# Side-chain requirements of a nanobody interface with *Microbacterium* glutaminase

The site considered here on *Microbacterium* glutaminase poses a problem of mixed chemistry. Aromatic and aliphatic side chains lie among acidic and basic ones, across helix, strand and loop, so a binder must cover nonpolar surface without stranding the neighbouring charges away from water.

The target sequence was: MEDLPTLLRETRERLAAVPRARLGEVRGPGRIRRLFGGRPVIAPADKVWHLGVLLVGEADVWATGTVLRAEREVIRGYSAESQRERAVIRGMAFRGGFATGETFHVEWSPIDVERITSGGSSGPVTWDGERLMLRWSPAGFLTPLADYLDERIRLAQG

The starting binder, a nanobody of 119 residues, was: EVQLVESGGGLVQPGRSLTLSCAASGFTLLPYTMGWYRQAPGKQRELVAAIIFIFTGYADSVKGRFTISRDNAKNSIYLQMNSLRPEDTALYYCARFGVYNIDNPEIYWGQGTQVTVSS

All structures were predicted, and every outcome was derived from a computed assessment of the interface, not from measurement. Each mutant was made from, and compared with, the best design so far, termed the parent. Edits always refer to the binder, and numbering is sequential along each chain, not by an antibody scheme.

## 1. Leu30→Arg

Leu30→Arg greatly outperformed the starting design in silico and became the parent. Both side chains at this CDR1 position lay against target Leu155, which binder Pro31 now also reached, while binder Tyr100 left target His50. Arginine may have kept the nonpolar contact through its methylene groups while bringing positive charge near target Glu151, although no salt bridge was evident.

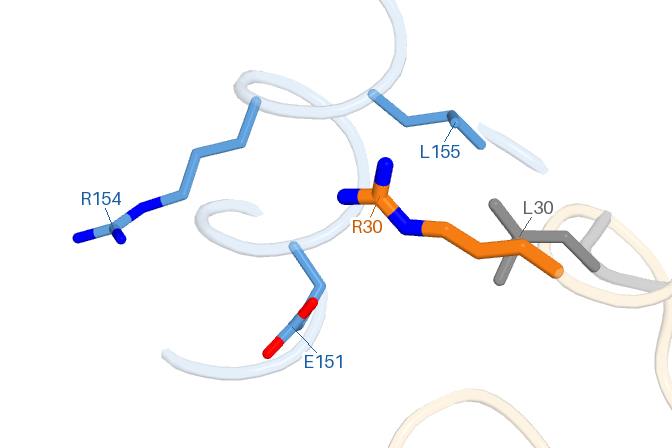
Leu30→Arg, with the old side chain in gray, the new one in orange, and target Glu151, Arg154 and Leu155 in blue. The close-ups each come from a single predicted structure, whose polar contacts are dashed; the description keeps to bonds found in a majority of the models.

## 2. Ile52→Leu

Ile52→Leu ranked higher and was carried forward. This CDR2 residue kept its contact with target Trp136 and added target Tyr148, though binder Ile102 lost target Val53. Since the two side chains are isomers, the gain probably reflected shape, with leucine's more distal branch fitting the aromatic rings better.

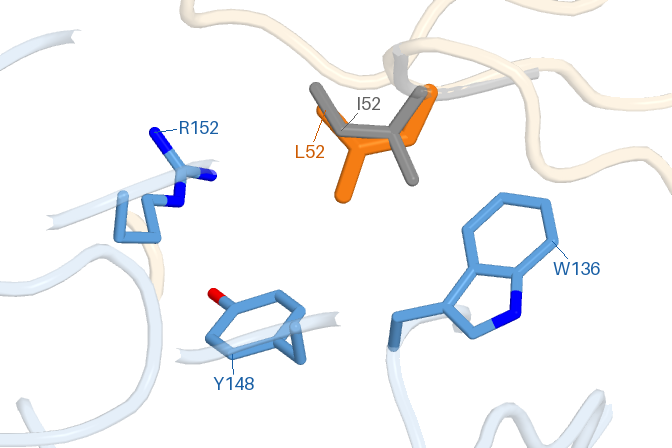
Ile52→Leu beside target Trp136, Tyr148 and Arg152.

## 3. Arg30→Gly + Pro31→Leu

Arg30→Gly + Pro31→Leu was predicted to be severely damaging. In the parent, Arg30 covered target Leu155 and the Pro31 backbone hydrogen-bonded to target Arg152, but the mutant could not be placed reliably. Adding glycine while removing proline may have loosened CDR1, although neither edit was tested alone.

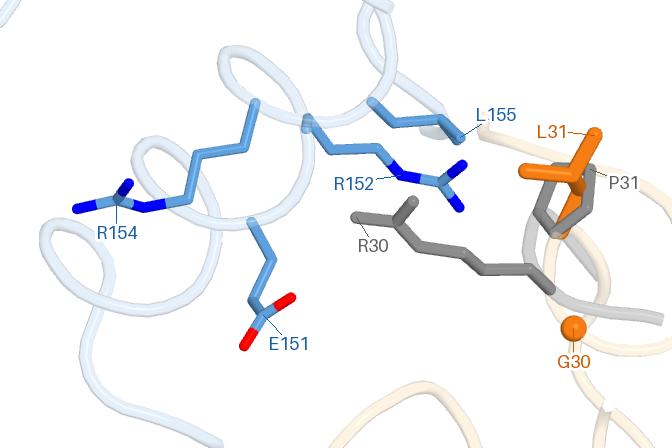
Arg30→Gly + Pro31→Leu laid onto the parent's pose, with target Glu151, Arg152, Arg154 and Leu155.

## 4. Val99→Pro

Val99→Pro was predicted to be tolerated, without a gain, and the parent was retained. Valine in CDR3 had only grazed target Val67, and proline made no persistent contact, so there was apparently little to lose.

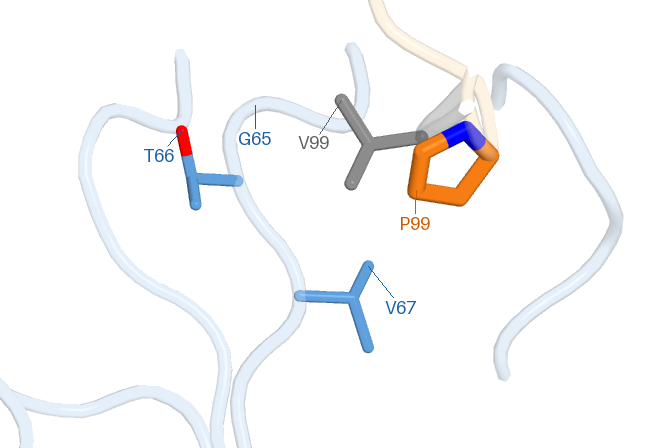
Val99→Pro near target Gly65, Thr66 and Val67.

## 5. Phe97→Leu

Phe97→Leu ranked level with the parent and was not adopted. Either CDR3 side chain rested on target Pro138, suggesting that this contact needed nonpolar surface but not an aromatic ring.

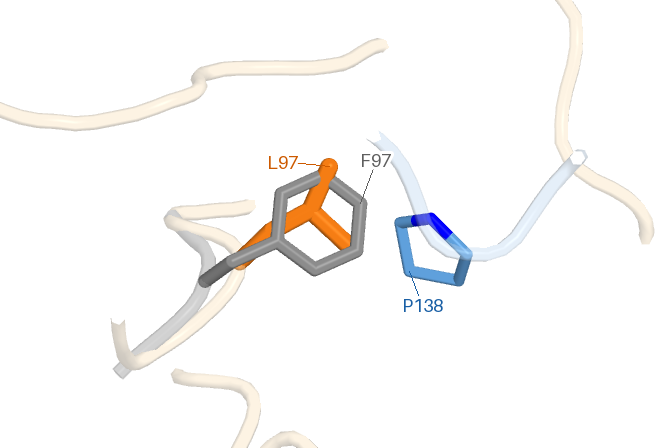
Phe97→Leu against target Pro138.

## 6. Phe53→Thr

The predicted effect of Phe53→Thr was strongly negative. The CDR2 phenyl ring had spanned Glu151, Arg152 and Leu155 on the target helix. Threonine reached only Glu151, to which it hydrogen-bonded, and binder Leu52 lost target Tyr148. The new polar bond seemingly could not replace broad coverage of the helix.

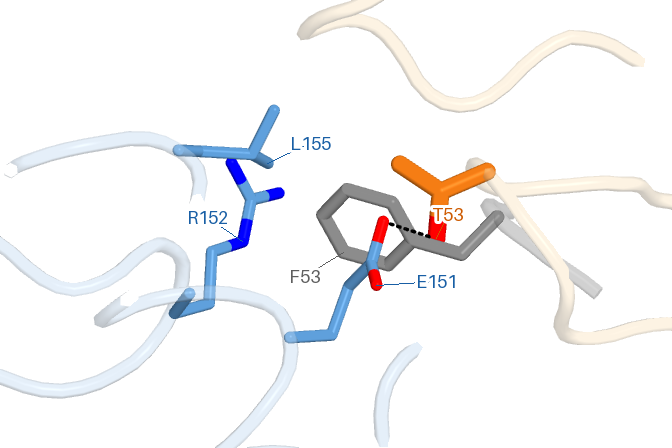
Phe53→Thr with target Glu151, Arg152 and Leu155.

## 7. Gly57→Lys + Glu106→Tyr

Gly57→Lys + Glu106→Tyr ranked far lower than the parent. Gly57 in CDR2 had lightly brushed target Trp136 and Phe141, while Glu106 in CDR3 formed a salt bridge with target Arg86. The mutant had no dependable binding geometry, and this pair alone could not distinguish crowding at one position from loss of charge at the other.

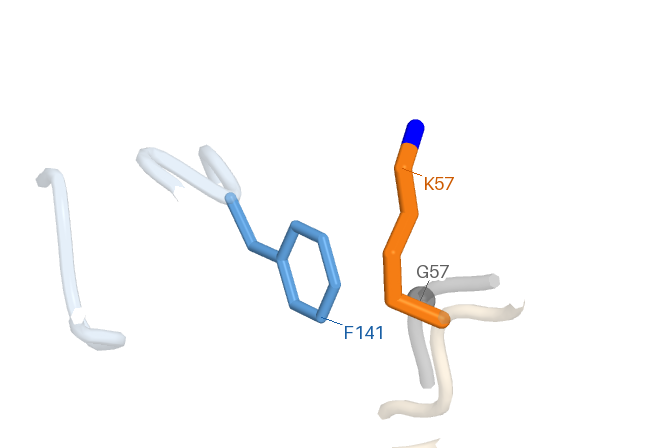
The Gly57→Lys edit of the pair, with target Phe141.

## 8. Gly57→Lys

Gly57→Lys alone underperformed heavily in silico. Lysine made contact with target Phe141 and binder Ile102 regained target Val53, but binder Ala50 parted from target Trp136. A long, charged side chain probably obstructed close approach to this aromatic patch. The edit was thus sufficient for a large loss, leaving the effect of Glu106→Tyr unresolved.

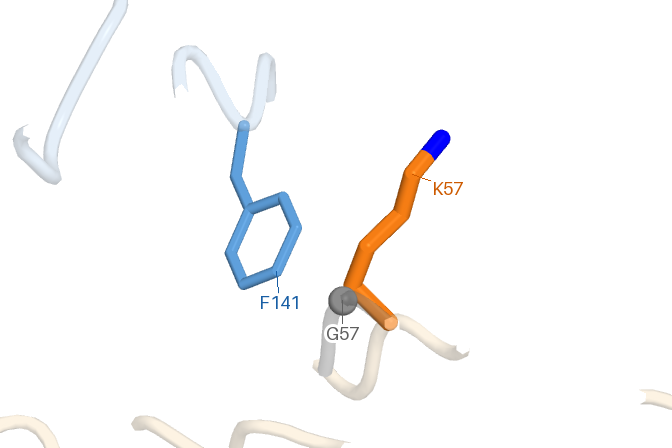
Gly57→Lys beside target Phe141.

## 9. Phe55→Arg

The Phe55→Arg mutant was expected to be a much weaker binder. Phe55 in CDR2 had nestled among target Trp136, Thr143, Asp147, Tyr148 and Glu151, and with arginine no reliable arrangement of the complex emerged. Despite its acidic neighbours, this position appeared to favor a nonpolar ring, perhaps because a guanidinium group is costly to remove from water.

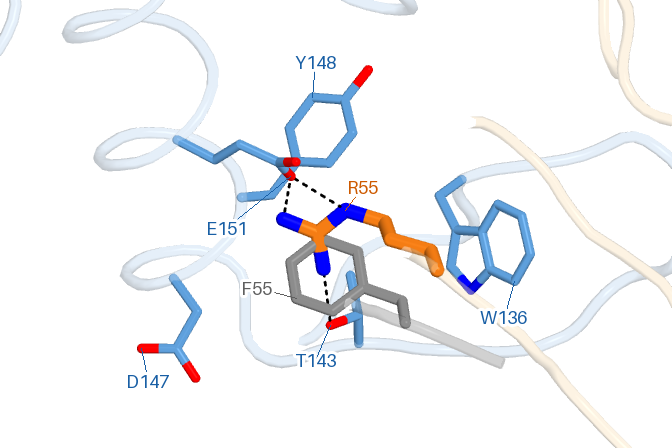
Phe55→Arg among target Trp136, Thr143, Asp147, Tyr148 and Glu151.

## 10. Val99→Asn + Tyr100→Asp

Val99→Asn + Tyr100→Asp was predicted to be advantageous, and both CDR3 edits entered the parent. Where valine had merely skimmed target Val67, Asn99 met target Gly52, hydrogen-bonded to target Arg152 and formed a backbone hydrogen bond with target His50. Asp100 gave up tyrosine's packing against target His50 and Thr64 and made only glancing contacts. Binder Asn101 gained a main-chain hydrogen bond to the backbone of target Gly65, and binder Ile102 reached target Val53. The pair may have seated the loop better, but neither edit could be credited separately.

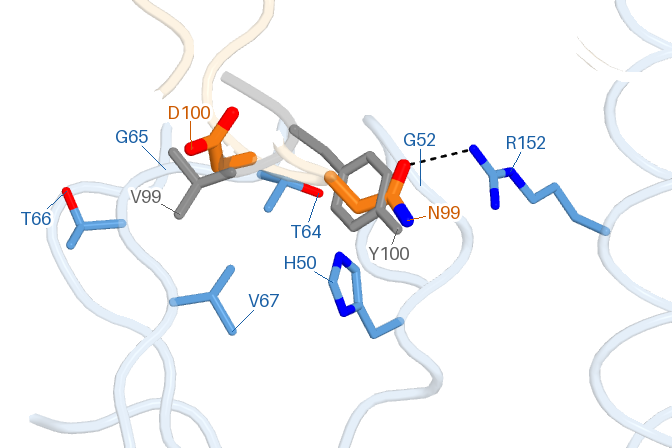
Val99→Asn + Tyr100→Asp with target His50, Gly52, Thr64, Gly65, Thr66, Val67 and Arg152.

## 11. Tyr58→Arg

Tyr58→Arg ranked lower than the new parent. Both CDR2 residues made only marginal contact with target Phe141, so local contacts did not explain the result. Elsewhere, binder Asp100 engaged the target more closely, but binder Pro31 lost target Leu155, binder Leu52 lost target Tyr148, and binder Asn99 lost its bond to target His50, suggesting an indirect effect.

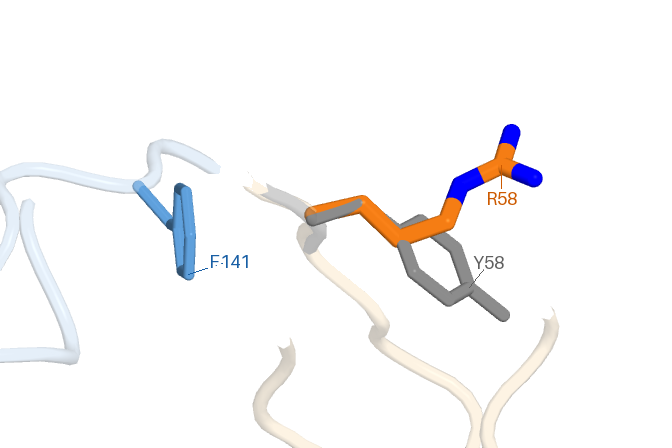
Tyr58→Arg near target Phe141.

## 12. Asn99→Leu

The predicted effect of Asn99→Leu was neutral, and asparagine was kept. Leucine preserved the backbone hydrogen bond with target His50 but neither touched target Gly52 nor bonded to target Arg152. Those lost interactions therefore seemed dispensable, and the main chain may have mattered more than the amide side chain.

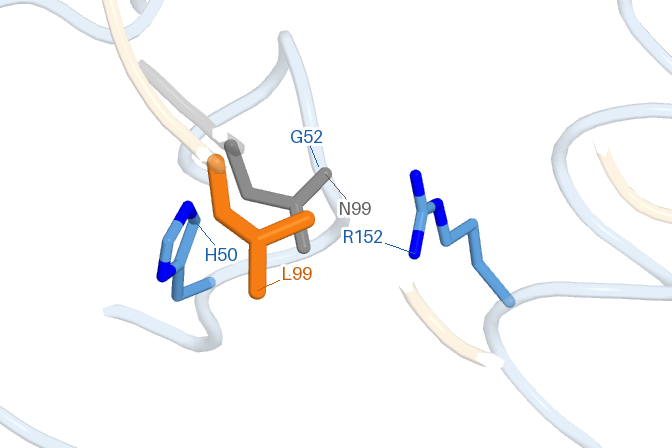
Asn99→Leu with target His50, Gly52 and Arg152.

## 13. Phe53→Tyr

Phe53→Tyr was predicted to be highly damaging. Tyrosine retained target Glu151 but lost target Arg152 and Leu155, and binder Pro31 and Asn99 also shed contacts. Gains elsewhere, including a salt bridge from binder Arg30 to target Glu151, did not compensate. The added hydroxyl probably lacked room or a polar partner where the phenyl ring had sat.

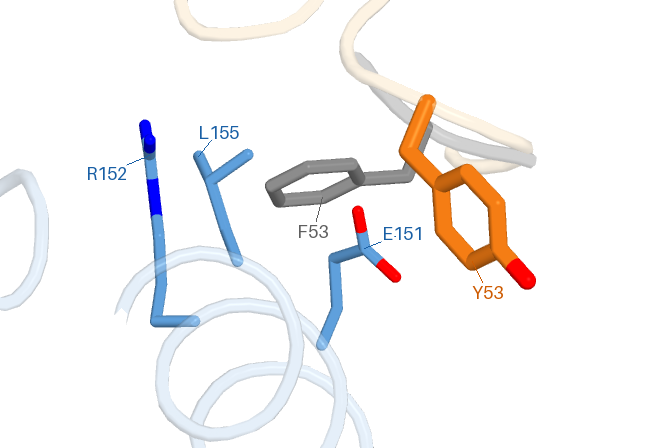
Phe53→Tyr beside target Glu151, Arg152 and Leu155.

## 14. Arg30→Trp

Arg30→Trp underperformed the parent in silico. The indole left target Leu155 and scarcely reached target Glu151. Binder Pro31 lost both its hydrogen bond to target Arg152 and its contact with target Leu155, and binder Leu52 separated from target Tyr148. Although binder Leu47 and Asp100 gained contacts, the rigid ring apparently suited the helix less well than flexible arginine.

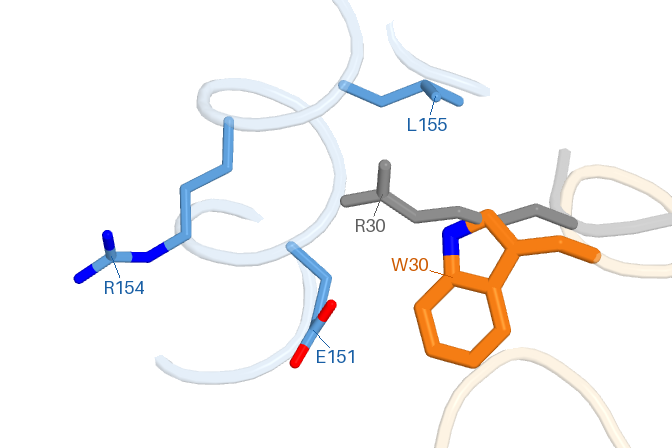
Arg30→Trp near target Glu151, Arg154 and Leu155.

## 15. Asp100→Gln

Asp100→Gln was expected to give a weaker binder. Glutamine settled against target Thr64 and Val67, which aspartate had only brushed, and binder Ile102 reached target Arg135, while binder Asn99 lost target Gly52. Closer contact thus brought no benefit. Aspartate's shorter length, or its negative charge in the vicinity of target Arg152, may have suited the loop better.

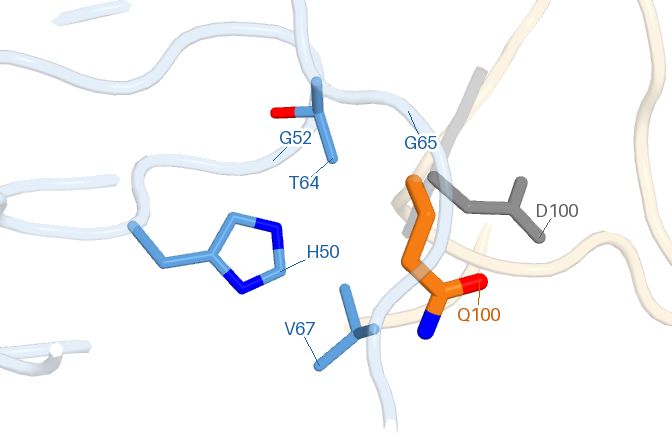
Asp100→Gln with target His50, Gly52, Thr64, Gly65 and Val67.

## 16. Phe53→Leu + Asn99→Val

Phe53→Leu + Asn99→Val ranked far below the parent. Leu53 kept only target Glu151, and Val99 exchanged asparagine's hydrogen bonds for faint contact with target Gly65 and Val67. Binder Leu52, Asn101 and Ile102 also lost interactions. The resemblance to the other Phe53 mutants pointed to the missing ring, although the two edits were not separated.

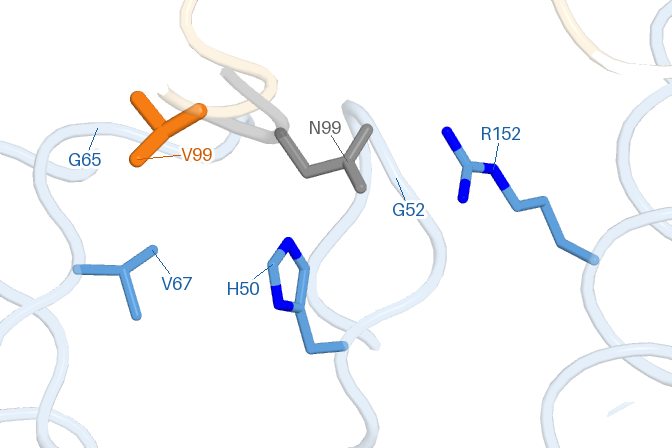
The Asn99→Val edit of the pair, with target His50, Gly52, Gly65, Val67 and Arg152.

## 17. Asn101→His

Asn101→His had a negative predicted effect. Asparagine in CDR3 had lain against target Gly65, with their backbones hydrogen-bonded, whereas histidine only grazed target Val67 and the binder shifted position. Binder Asp100 gained a salt bridge to target Arg152, but binder Asn99 lost target His50 and Gly52. The larger ring may have prevented the backbones from pairing.

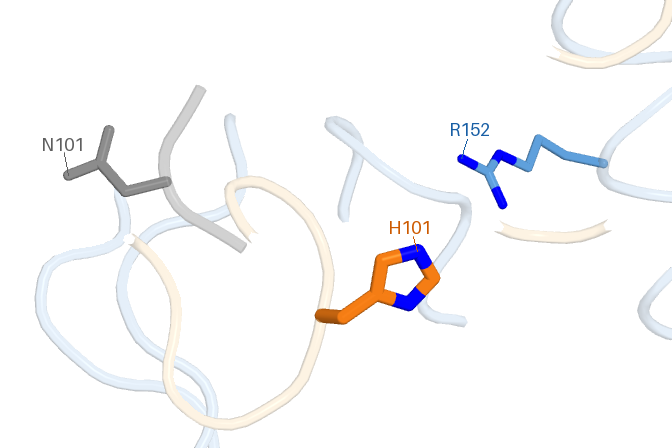
Asn101→His with target Arg152, showing the parent laid onto the mutant's pose.

## 18. Phe97→Leu + Asp103→Tyr

Phe97→Leu + Asp103→Tyr ranked lower and was not retained. Leu97 still contacted target Pro138, but Tyr103, also in CDR3, forfeited the salt bridge to target Arg135 and found no stable partner. Binder Pro31 and Asn99 lost contacts, while binder Asp100 and Ile102 gained some. Because Phe97→Leu had been tolerated in an earlier parent, the loss of Asp103 was the likelier cause.

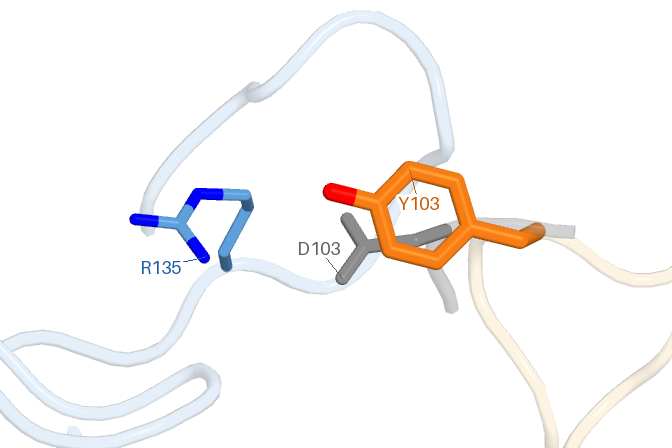
The Asp103→Tyr edit of the pair, with target Arg135.

## The final design and the preferences of the site

The best design was mutant 10, which carried Leu30→Arg + Ile52→Leu + Val99→Asn + Tyr100→Asp. It ranked far higher than the start, and its interface was predicted with confidence.

Its sequence was: EVQLVESGGGLVQPGRSLTLSCAASGFTLRPYTMGWYRQAPGKQRELVAAILFIFTGYADSVKGRFTISRDNAKNSIYLQMNSLRPEDTALYYCARFGNDNIDNPEIYWGQGTQVTVSS

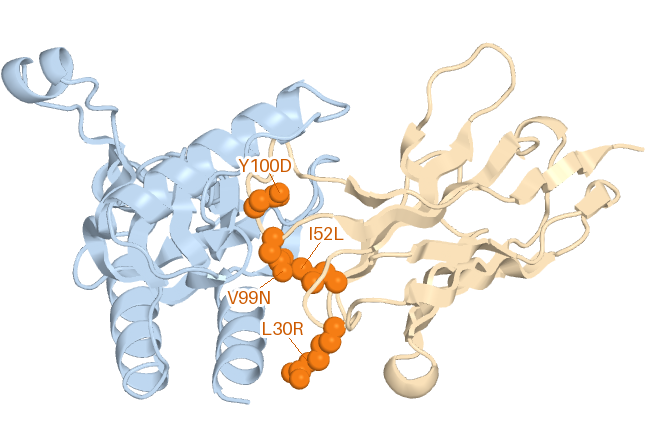
The final complex, with the target in pale blue, the binder in pale orange and the side chains that differ from the start as orange spheres.

The predictions favored a closely fitted, nonpolar CDR2 at the heart of the interface: Phe53 across target Glu151, Arg152 and Leu155, with Phe55 and Leu52 against target Trp136 and Tyr148, and glycine at binder position 57 beside target Phe141. In CDR1 they preferred arginine to leucine or tryptophan at position 30, next to a proline whose backbone bonded to target Arg152.

In CDR3 they favored backbone hydrogen bonds from positions 99 and 101 to target His50 and Gly65, with a short acidic residue at binder position 100, asparagine at 101 and probably aspartate at 103 opposite target Arg135. Binder positions 97 and 99 were more permissive, each accepting leucine. The predictions argued against shrinking or hydroxylating binder Phe53, placing long basic side chains at binder positions 55, 57 or 58, and pursuing new contacts at the expense of the fit against the target's helix and aromatic patch.